The starting design is a 66-residue helical minibinder that rests mainly against loops of its target, a peptidase C39-like domain-containing protein from Bacillales. All structures and binding outcomes here are computed, not measured.

Target sequence: MFQYAVPDTVPPIAQPYTMACWATVLTSMVSWRKSASYTIEDVMDLAGPKYREIYEKNTGLYPADTPELLQSIGLVAEPPMNYSSEGWLNLLQTYGPLWVTIAPDPDKPWSMHAIIITGIRSDDTVEGIYFTFIDPADGLVKEITISEMIKLFEAVAGLEQVIIQVCHFPAAGS

Starting design: GLTDREVDYIYNDARRAALKYLLRKGLITREEFEILMGSRDLEEFARNARRIFAENPHLKDEIFRQ

In silico complex, binder last:
Amino acid sequence: MFQYAVPDTVPPIAQPYTMACWATVLTSMVSWRKSASYTIEDVMDLAGPKYREIYEKNTGLYPADTPELLQSIGLVAEPPMNYSSEGWLNLLQTYGPLWVTIAPDPDKPWSMHAIIITGIRSDDTVEGIYFTFIDPADGLVKEITISEMIKLFEAVAGLEQVIIQVCHFPAAGS
Amino acid sequence: GLTDREVDYIYNDARRAALKYLLRKGLITREEFEILMGSRDLEEFARNARRIFAENPHLKDEIFRQ
């Protein structure tokens, strides 16, 4: 049995628009990194006028738009791969909160959603590994089993291109 | 109608998955599926998709609605 949570609170925020999960997640991530409460508009201004417009028009962040956004905010992406429970734990311990992209409906892999993984725990049961995450759809902190998370995470592989799915700040001390 | 970004996303990232889904759900005909899948490039796909989606506006919502 183990439990790990990223240090300091990542502020949960509910997205104001249906396709604003990415902007909302980024706002929670930046607020955590800078130890201050930011608005989504503040963080979109940091991201730049292109991203402010995508957010305000509620048109959604597409994969082609992601690399420049990461550079503007100072996030880095993990190479596309699958992770064991130890791998997820190592990412959390090394980088803090993880912006993760999943497909909540595996039949619609193109319909992607952003969440923030903030913790992982194991109980003593066979299926007893759980993630703690912030869901910007409603701004709530939730749990999900590793089996279900991996199912939603891996569903994105059904798309034509390899998708950036795990983003975080560089390691502390970098 | 479909924006340039939406057309590009379907063609480049979601094409097979989205079109097979629409066909499986009976939301497009086999003829429409073959037209869309057989498009040779993004320009041809854009013309075909805009025409087909204009004839059935529910298709855009089915793909992009959260």

Helix 1 supplies most of the interface. Its Arg5 and Tyr9 lie against target Tyr62, while Asp13, Arg15 and Arg16 meet target Glu160. Binder Tyr9, Ala14, Ala17, Ala18 and Tyr21 gather around target Trp110, joined by Ile63 from helix 4.

## Trial 1: Arg16 to Thr

Binder Arg16, in helix 1, meets target Glu160 through packing, a salt bridge and a backbone hydrogen bond. With a change to Thr, affinity is predicted to increase, and the variant becomes the working design. Thr16 keeps the backbone bond and trades the other contacts for a hydrogen bond to Glu160, suggesting that a short hydroxyl side chain suits this carboxylate.

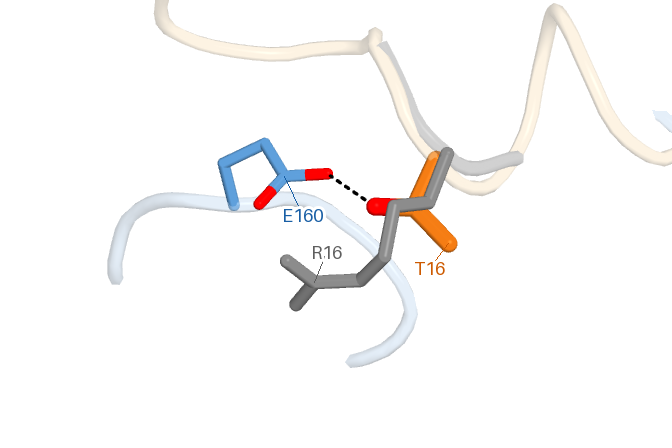
Arg16 to Thr beside target Glu160, with the old side chain gray, the new one orange and the target blue. Here and below, any dashes link polar atoms that lie close in one sampled model; the description keeps to bonds found in a majority of the models.

## Trial 2: Arg5 to Met, Glu6 to Phe, Thr16 to Lys

Besides touching target Tyr62, binder Arg5 pairs with target Asp65 and hydrogen-bonds to the Gly60 backbone. Neighboring Glu6 grazes Tyr62, and Thr16 bonds to Glu160. In the model, these edits render the binder far less sticky toward the target. No reliable pose emerges; losing Arg5's polar contacts is one possible cause.

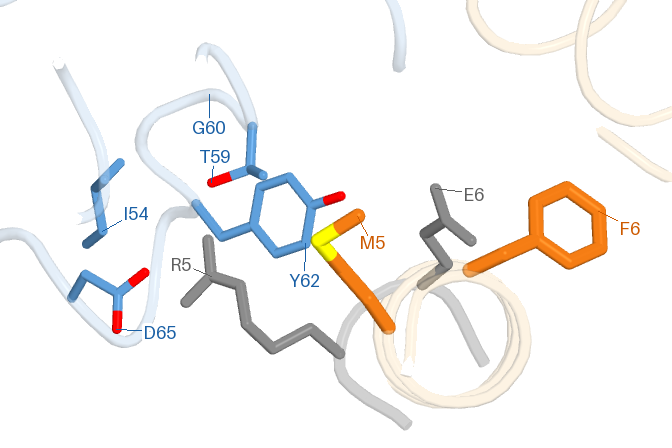
Arg5 to Met and Glu6 to Phe, overlaid on the earlier pose near target Ile54, Thr59, Gly60, Tyr62 and Asp65.

## Trial 3: Glu62 to Arg

Binder Glu62, in helix 4, hydrogen-bonds through its backbone to target Lys108. Bearing Arg here, the binder is predicted to bind far less strongly. Its placement is uncertain, but the reversed charge may repel Lys108.

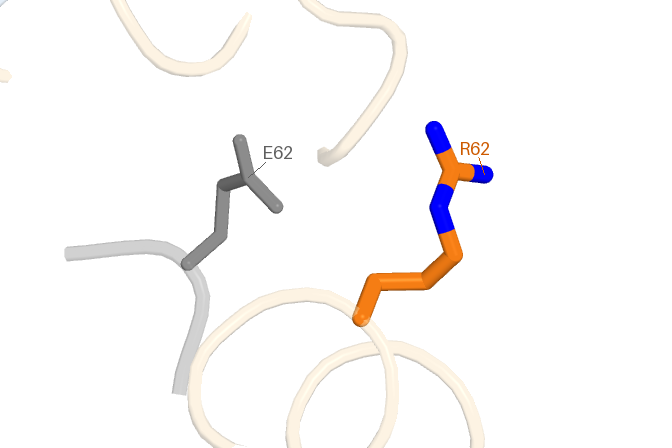
Glu62 to Arg, overlaid on the earlier pose.

## Trial 4: Thr16 to Ile

Binder Thr16 holds target Glu160 with both backbone and side chain. Computed affinity after the change to Ile stands far below that of the working design. Ile16 only rests against Glu160. Although Glu62 gains a salt bridge to target Lys108, Asp13 and Arg15 lose their Glu160 contacts and Tyr9 stops packing against Trp110. Removing the hydroxyl probably loosens helix 1's hold.

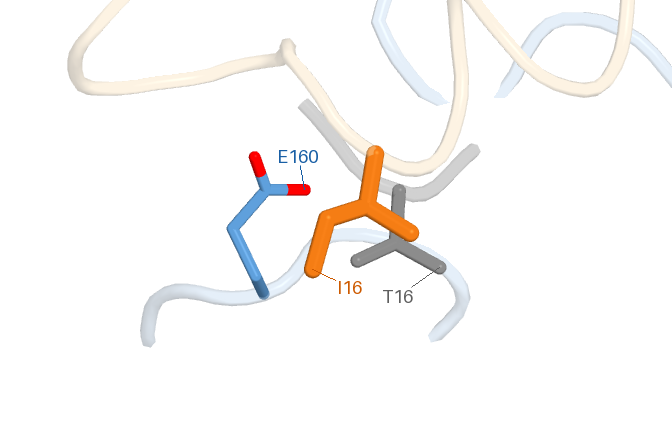
Thr16 to Ile beside target Glu160.

## Trial 5: Arg5 to Asn, Tyr21 to Asn, Glu62 to Arg

Binder Arg5 engages target Gly60, Tyr62 and Asp65, Tyr21 lies against Lys108 and Trp110, and Glu62 bonds to Lys108. With these edits in place, predicted binding falls sharply, leaving no dependable pose. Glu62 to Arg was very costly alone, so the effect of either Asn is unclear.

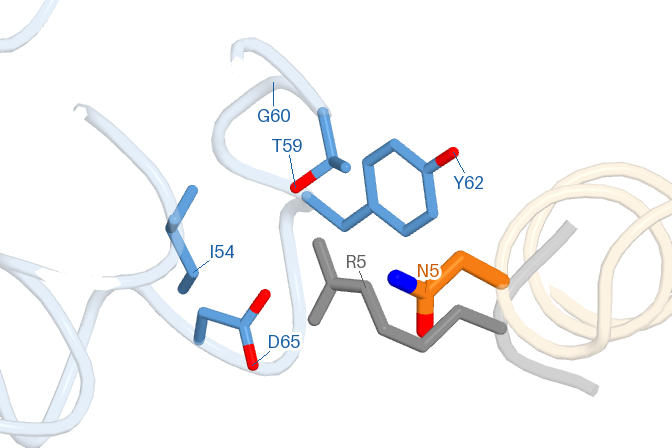
Arg5 to Asn, overlaid on the earlier pose near target Ile54, Thr59, Gly60, Tyr62 and Asp65.

## Trial 6: Glu62 to Lys

The edit again replaces binder Glu62, whose backbone bonds to target Lys108. The Lys variant's modelled affinity decreases greatly, and its position is unresolved. Both positive replacements fare alike, which supports charge repulsion, although an effect on the binder's fold is also possible.

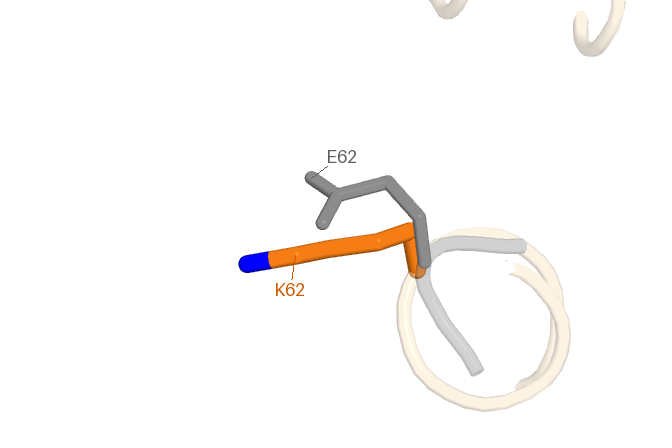
Glu62 to Lys on the binder.

## Trial 7: Phe64 to His

Binder Phe64, in helix 4, only brushes target Tyr62. With a change to His, affinity is expected to decrease. His64 meets target Met19, Arg65 reaches Tyr62, and Glu62 swaps its backbone bond to Lys108 for a salt bridge. Meanwhile, Arg5 loses its bond to Gly60 and Arg15 leaves Glu160. These scattered changes suggest that Phe64 helps seat the binder.

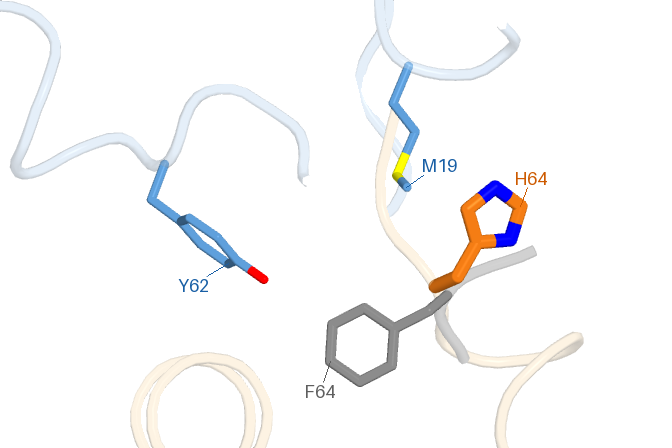
Phe64 to His near target Met19 and Tyr62.

## Trial 8: Arg65 to Lys

Arg65, in the binder's terminal loop, has only glancing contact with target Lys108. In the model, Lys leaves the binder about as sticky as before, and Arg65 stays. The contact remains marginal, as might be expected of a peripheral swap that preserves charge.

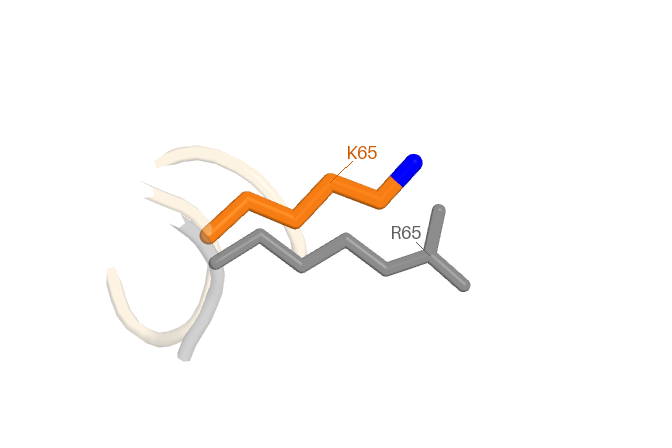
Arg65 to Lys on the binder.

## Trial 9: Arg5 to Glu, Asn12 to Lys, Ala17 to Pro

Along helix 1, Arg5 pairs with target Asp65, Asn12's backbone bonds to target Gln161, and Ala17 touches target Pro109 and Trp110. Predicted affinity after these edits stands far below that of the working design. Lys12 retains the backbone bond, and Pro17 adds contact with target Leu159. Glu5 keeps only the Tyr62 packing and may be repelled by Asp65, though no edit is isolated.

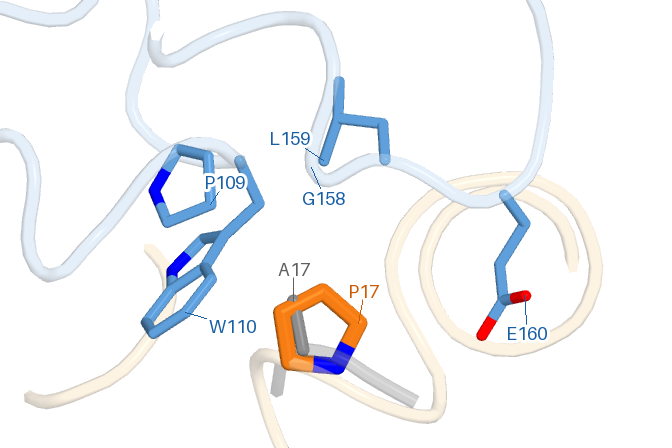
Ala17 to Pro among target Pro109, Trp110, Gly158, Leu159 and Glu160.

## Trial 10: Ala17 to Asp

Binder Ala17 sets its methyl group against target Pro109 and Trp110. Bearing Asp instead, the binder is computed to bind much less strongly. No trustworthy pose results, plausibly because burying a charge against these rings is costly.

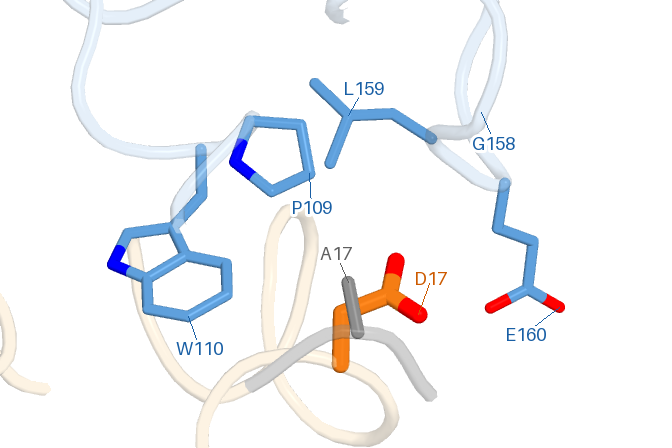
Ala17 to Asp among target Pro109, Trp110, Gly158, Leu159 and Glu160.

## Trial 11: Tyr21 to Gln, Phe64 to Leu, Gln66 to Asn

Binder Tyr21 leans on target Lys108 and Trp110, Phe64 skims Tyr62, and terminal Gln66 has no consistent partner in the working design. With the edits in place, modelled binding falls steeply and the pose is uncertain. Losing aromatic contact with Trp110 may contribute, as may disturbing Phe64.

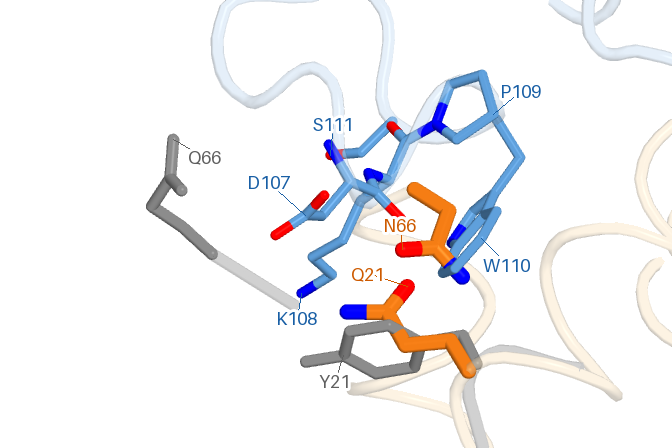
Tyr21 to Gln and Gln66 to Asn, overlaid on the earlier pose near target Asp107 through Ser111.

## Trial 12: Asp13 to Ile, Thr16 to Arg, Ala17 to Pro

Binder Asp13 shares a backbone-to-backbone hydrogen bond with target Glu160, Thr16 also bonds to Glu160, and Ala17 touches Pro109 and Trp110. The variant's predicted affinity increases greatly, and all three edits enter the working design.

Ile13 keeps the backbone bond and adds packing against target Pro63, Leu159 and Gln161. Arg16 bonds to Glu160 through its backbone alone, and Pro17 retains alanine's partners. Arg5 gains a backbone bond to Tyr62, while Tyr9 stops packing against Trp110. Covering a largely nonpolar patch with Ile13 is a plausible explanation, but the credit belongs to the combination.

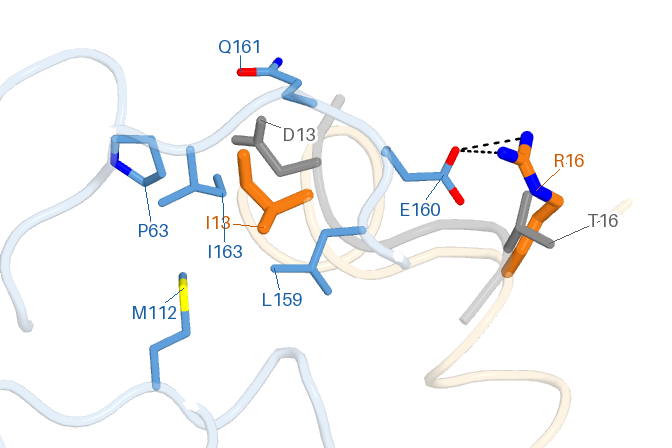
Asp13 to Ile and Thr16 to Arg near target Pro63, Met112, Leu159, Glu160, Gln161 and Ile163.

## Trial 13: Arg15 to Tyr

Binder Arg15, in helix 1, lies against target Glu160. With a change to Tyr, affinity is expected to decrease. Tyr15 finds no lasting partner, Ile13 loses its Leu159 and Glu160 contacts, and Arg5 loses its salt bridge. New contacts from Arg5, Pro17 and Tyr21 to target Thr59, Leu159 and Asp107, respectively, apparently do not compensate. Arg15's charge may help align the helix beside Glu160.

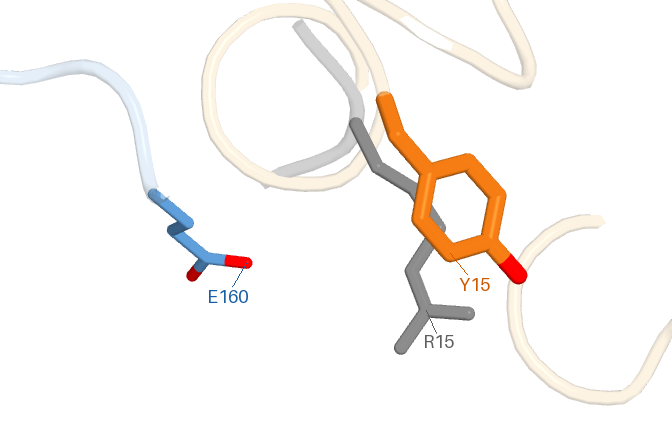
Arg15 to Tyr beside target Glu160.

## Trial 14: Arg16 to Val

Binder Arg16 bonds through its backbone to target Glu160. In the model, Val renders the binder less sticky. Val16 keeps that bond and adds packing, so the contacts do not explain the loss. As with Ile earlier, a nonpolar side chain may be a poor neighbor for the carboxylate.

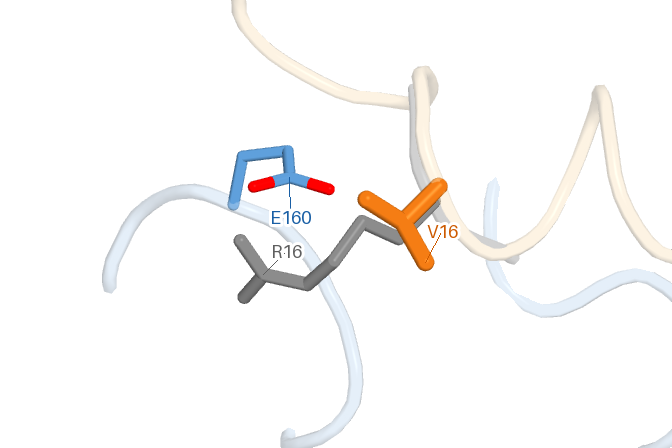
Arg16 to Val beside target Glu160.

## Trial 15: Asn12 to His, Arg24 to Gln, Ile63 to Phe

Binder Asn12 now only grazes target Glu160 and Gln161, and Arg24, further along helix 1, brushes target Asp107. Ile63 meets Trp110 through packing and a backbone bond. Bearing these edits, the binder is predicted to bind far less strongly. His12 remains marginal, Gln24 has no stable contact, Phe63 retains both Trp110 interactions, and Pro17 exchanges Pro109 for Leu159. These modest changes leave the large loss unexplained.

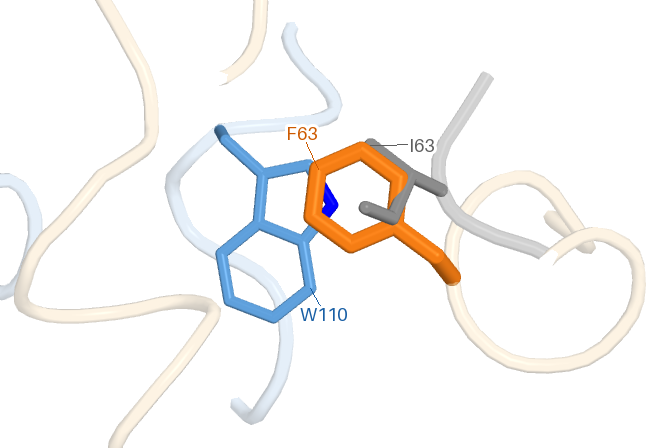
Ile63 to Phe beside target Trp110.

## Trial 16: Tyr9 to Ala, Arg16 to Leu, Ile63 to Val

Binder Tyr9 rests on target Tyr62 and hydrogen-bonds to the Trp110 backbone, Arg16 bonds to Glu160, and Ile63 holds Trp110. Computed affinity after the edits stands far below that of the working design, with no settled pose. Shrinking residues 9 and 63 may strip support from Trp110, though Leu16 could also contribute.

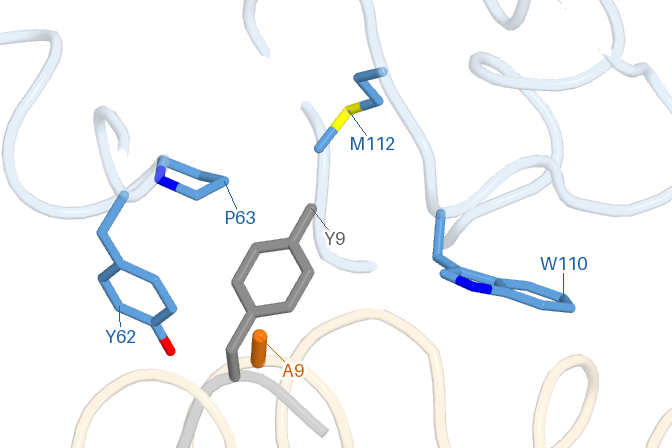
Tyr9 to Ala near target Tyr62, Pro63, Trp110 and Met112.

## Trial 17: Asn12 to Ser, Ala14 to Tyr, Ala18 to Arg

Binder Asn12 lightly touches target Glu160 and Gln161, whereas Ala14 and Ala18 sit directly against Trp110. With these edits in place, predicted binding falls sharply. The binder cannot be placed reliably; the bulky Tyr and Arg probably crowd the tryptophan.

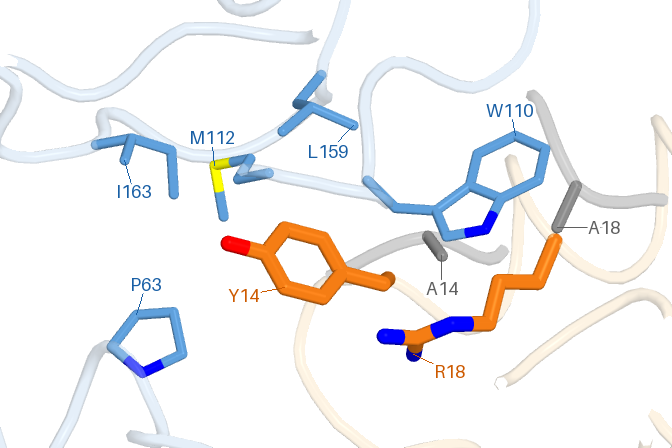
Ala14 to Tyr and Ala18 to Arg near target Pro63, Trp110, Met112, Leu159 and Ile163.

## The final design and the target's preferences

The best design comes from trial 12 and is predicted to bind far more strongly than the start. Because position 16 returns to Arg, its only net edits are Asp13 to Ile and Ala17 to Pro.

Final design: GLTDREVDYIYNIARRPALKYLLRKGLITREEFEILMGSRDLEEFARNARRIFAENPHLKDEIFRQ

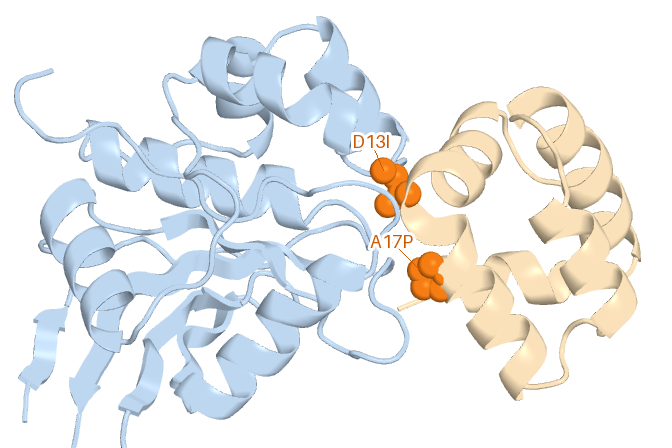
The final complex, with the target pale blue, the binder pale orange, and the side chains of Ile13 and Pro17 as orange spheres.

The predictions favor a close, largely nonpolar fit around target Trp110, with small residues at binder positions 14 and 18, Tyr at 21 and Ile at 63, although the evidence for these comes from combined edits. They favor Ile13 and Pro17 as a pair, covering target Pro63, Leu159 and Pro109. Polar contacts frame this center: Arg5 pairs with target Asp65, Tyr9 bonds to the Trp110 backbone, and Arg15 and a polar residue at 16, Thr or Arg, face target Glu160. Phe is preferred over His at 64, while 65 accepts Arg or Lys.

The predictions argue against a positive charge at binder position 62, Asp at 17, Ile or Val at 16 and Tyr at 15. Less certainly, they also disfavor replacing Arg5 or adding bulk at 14 and 18.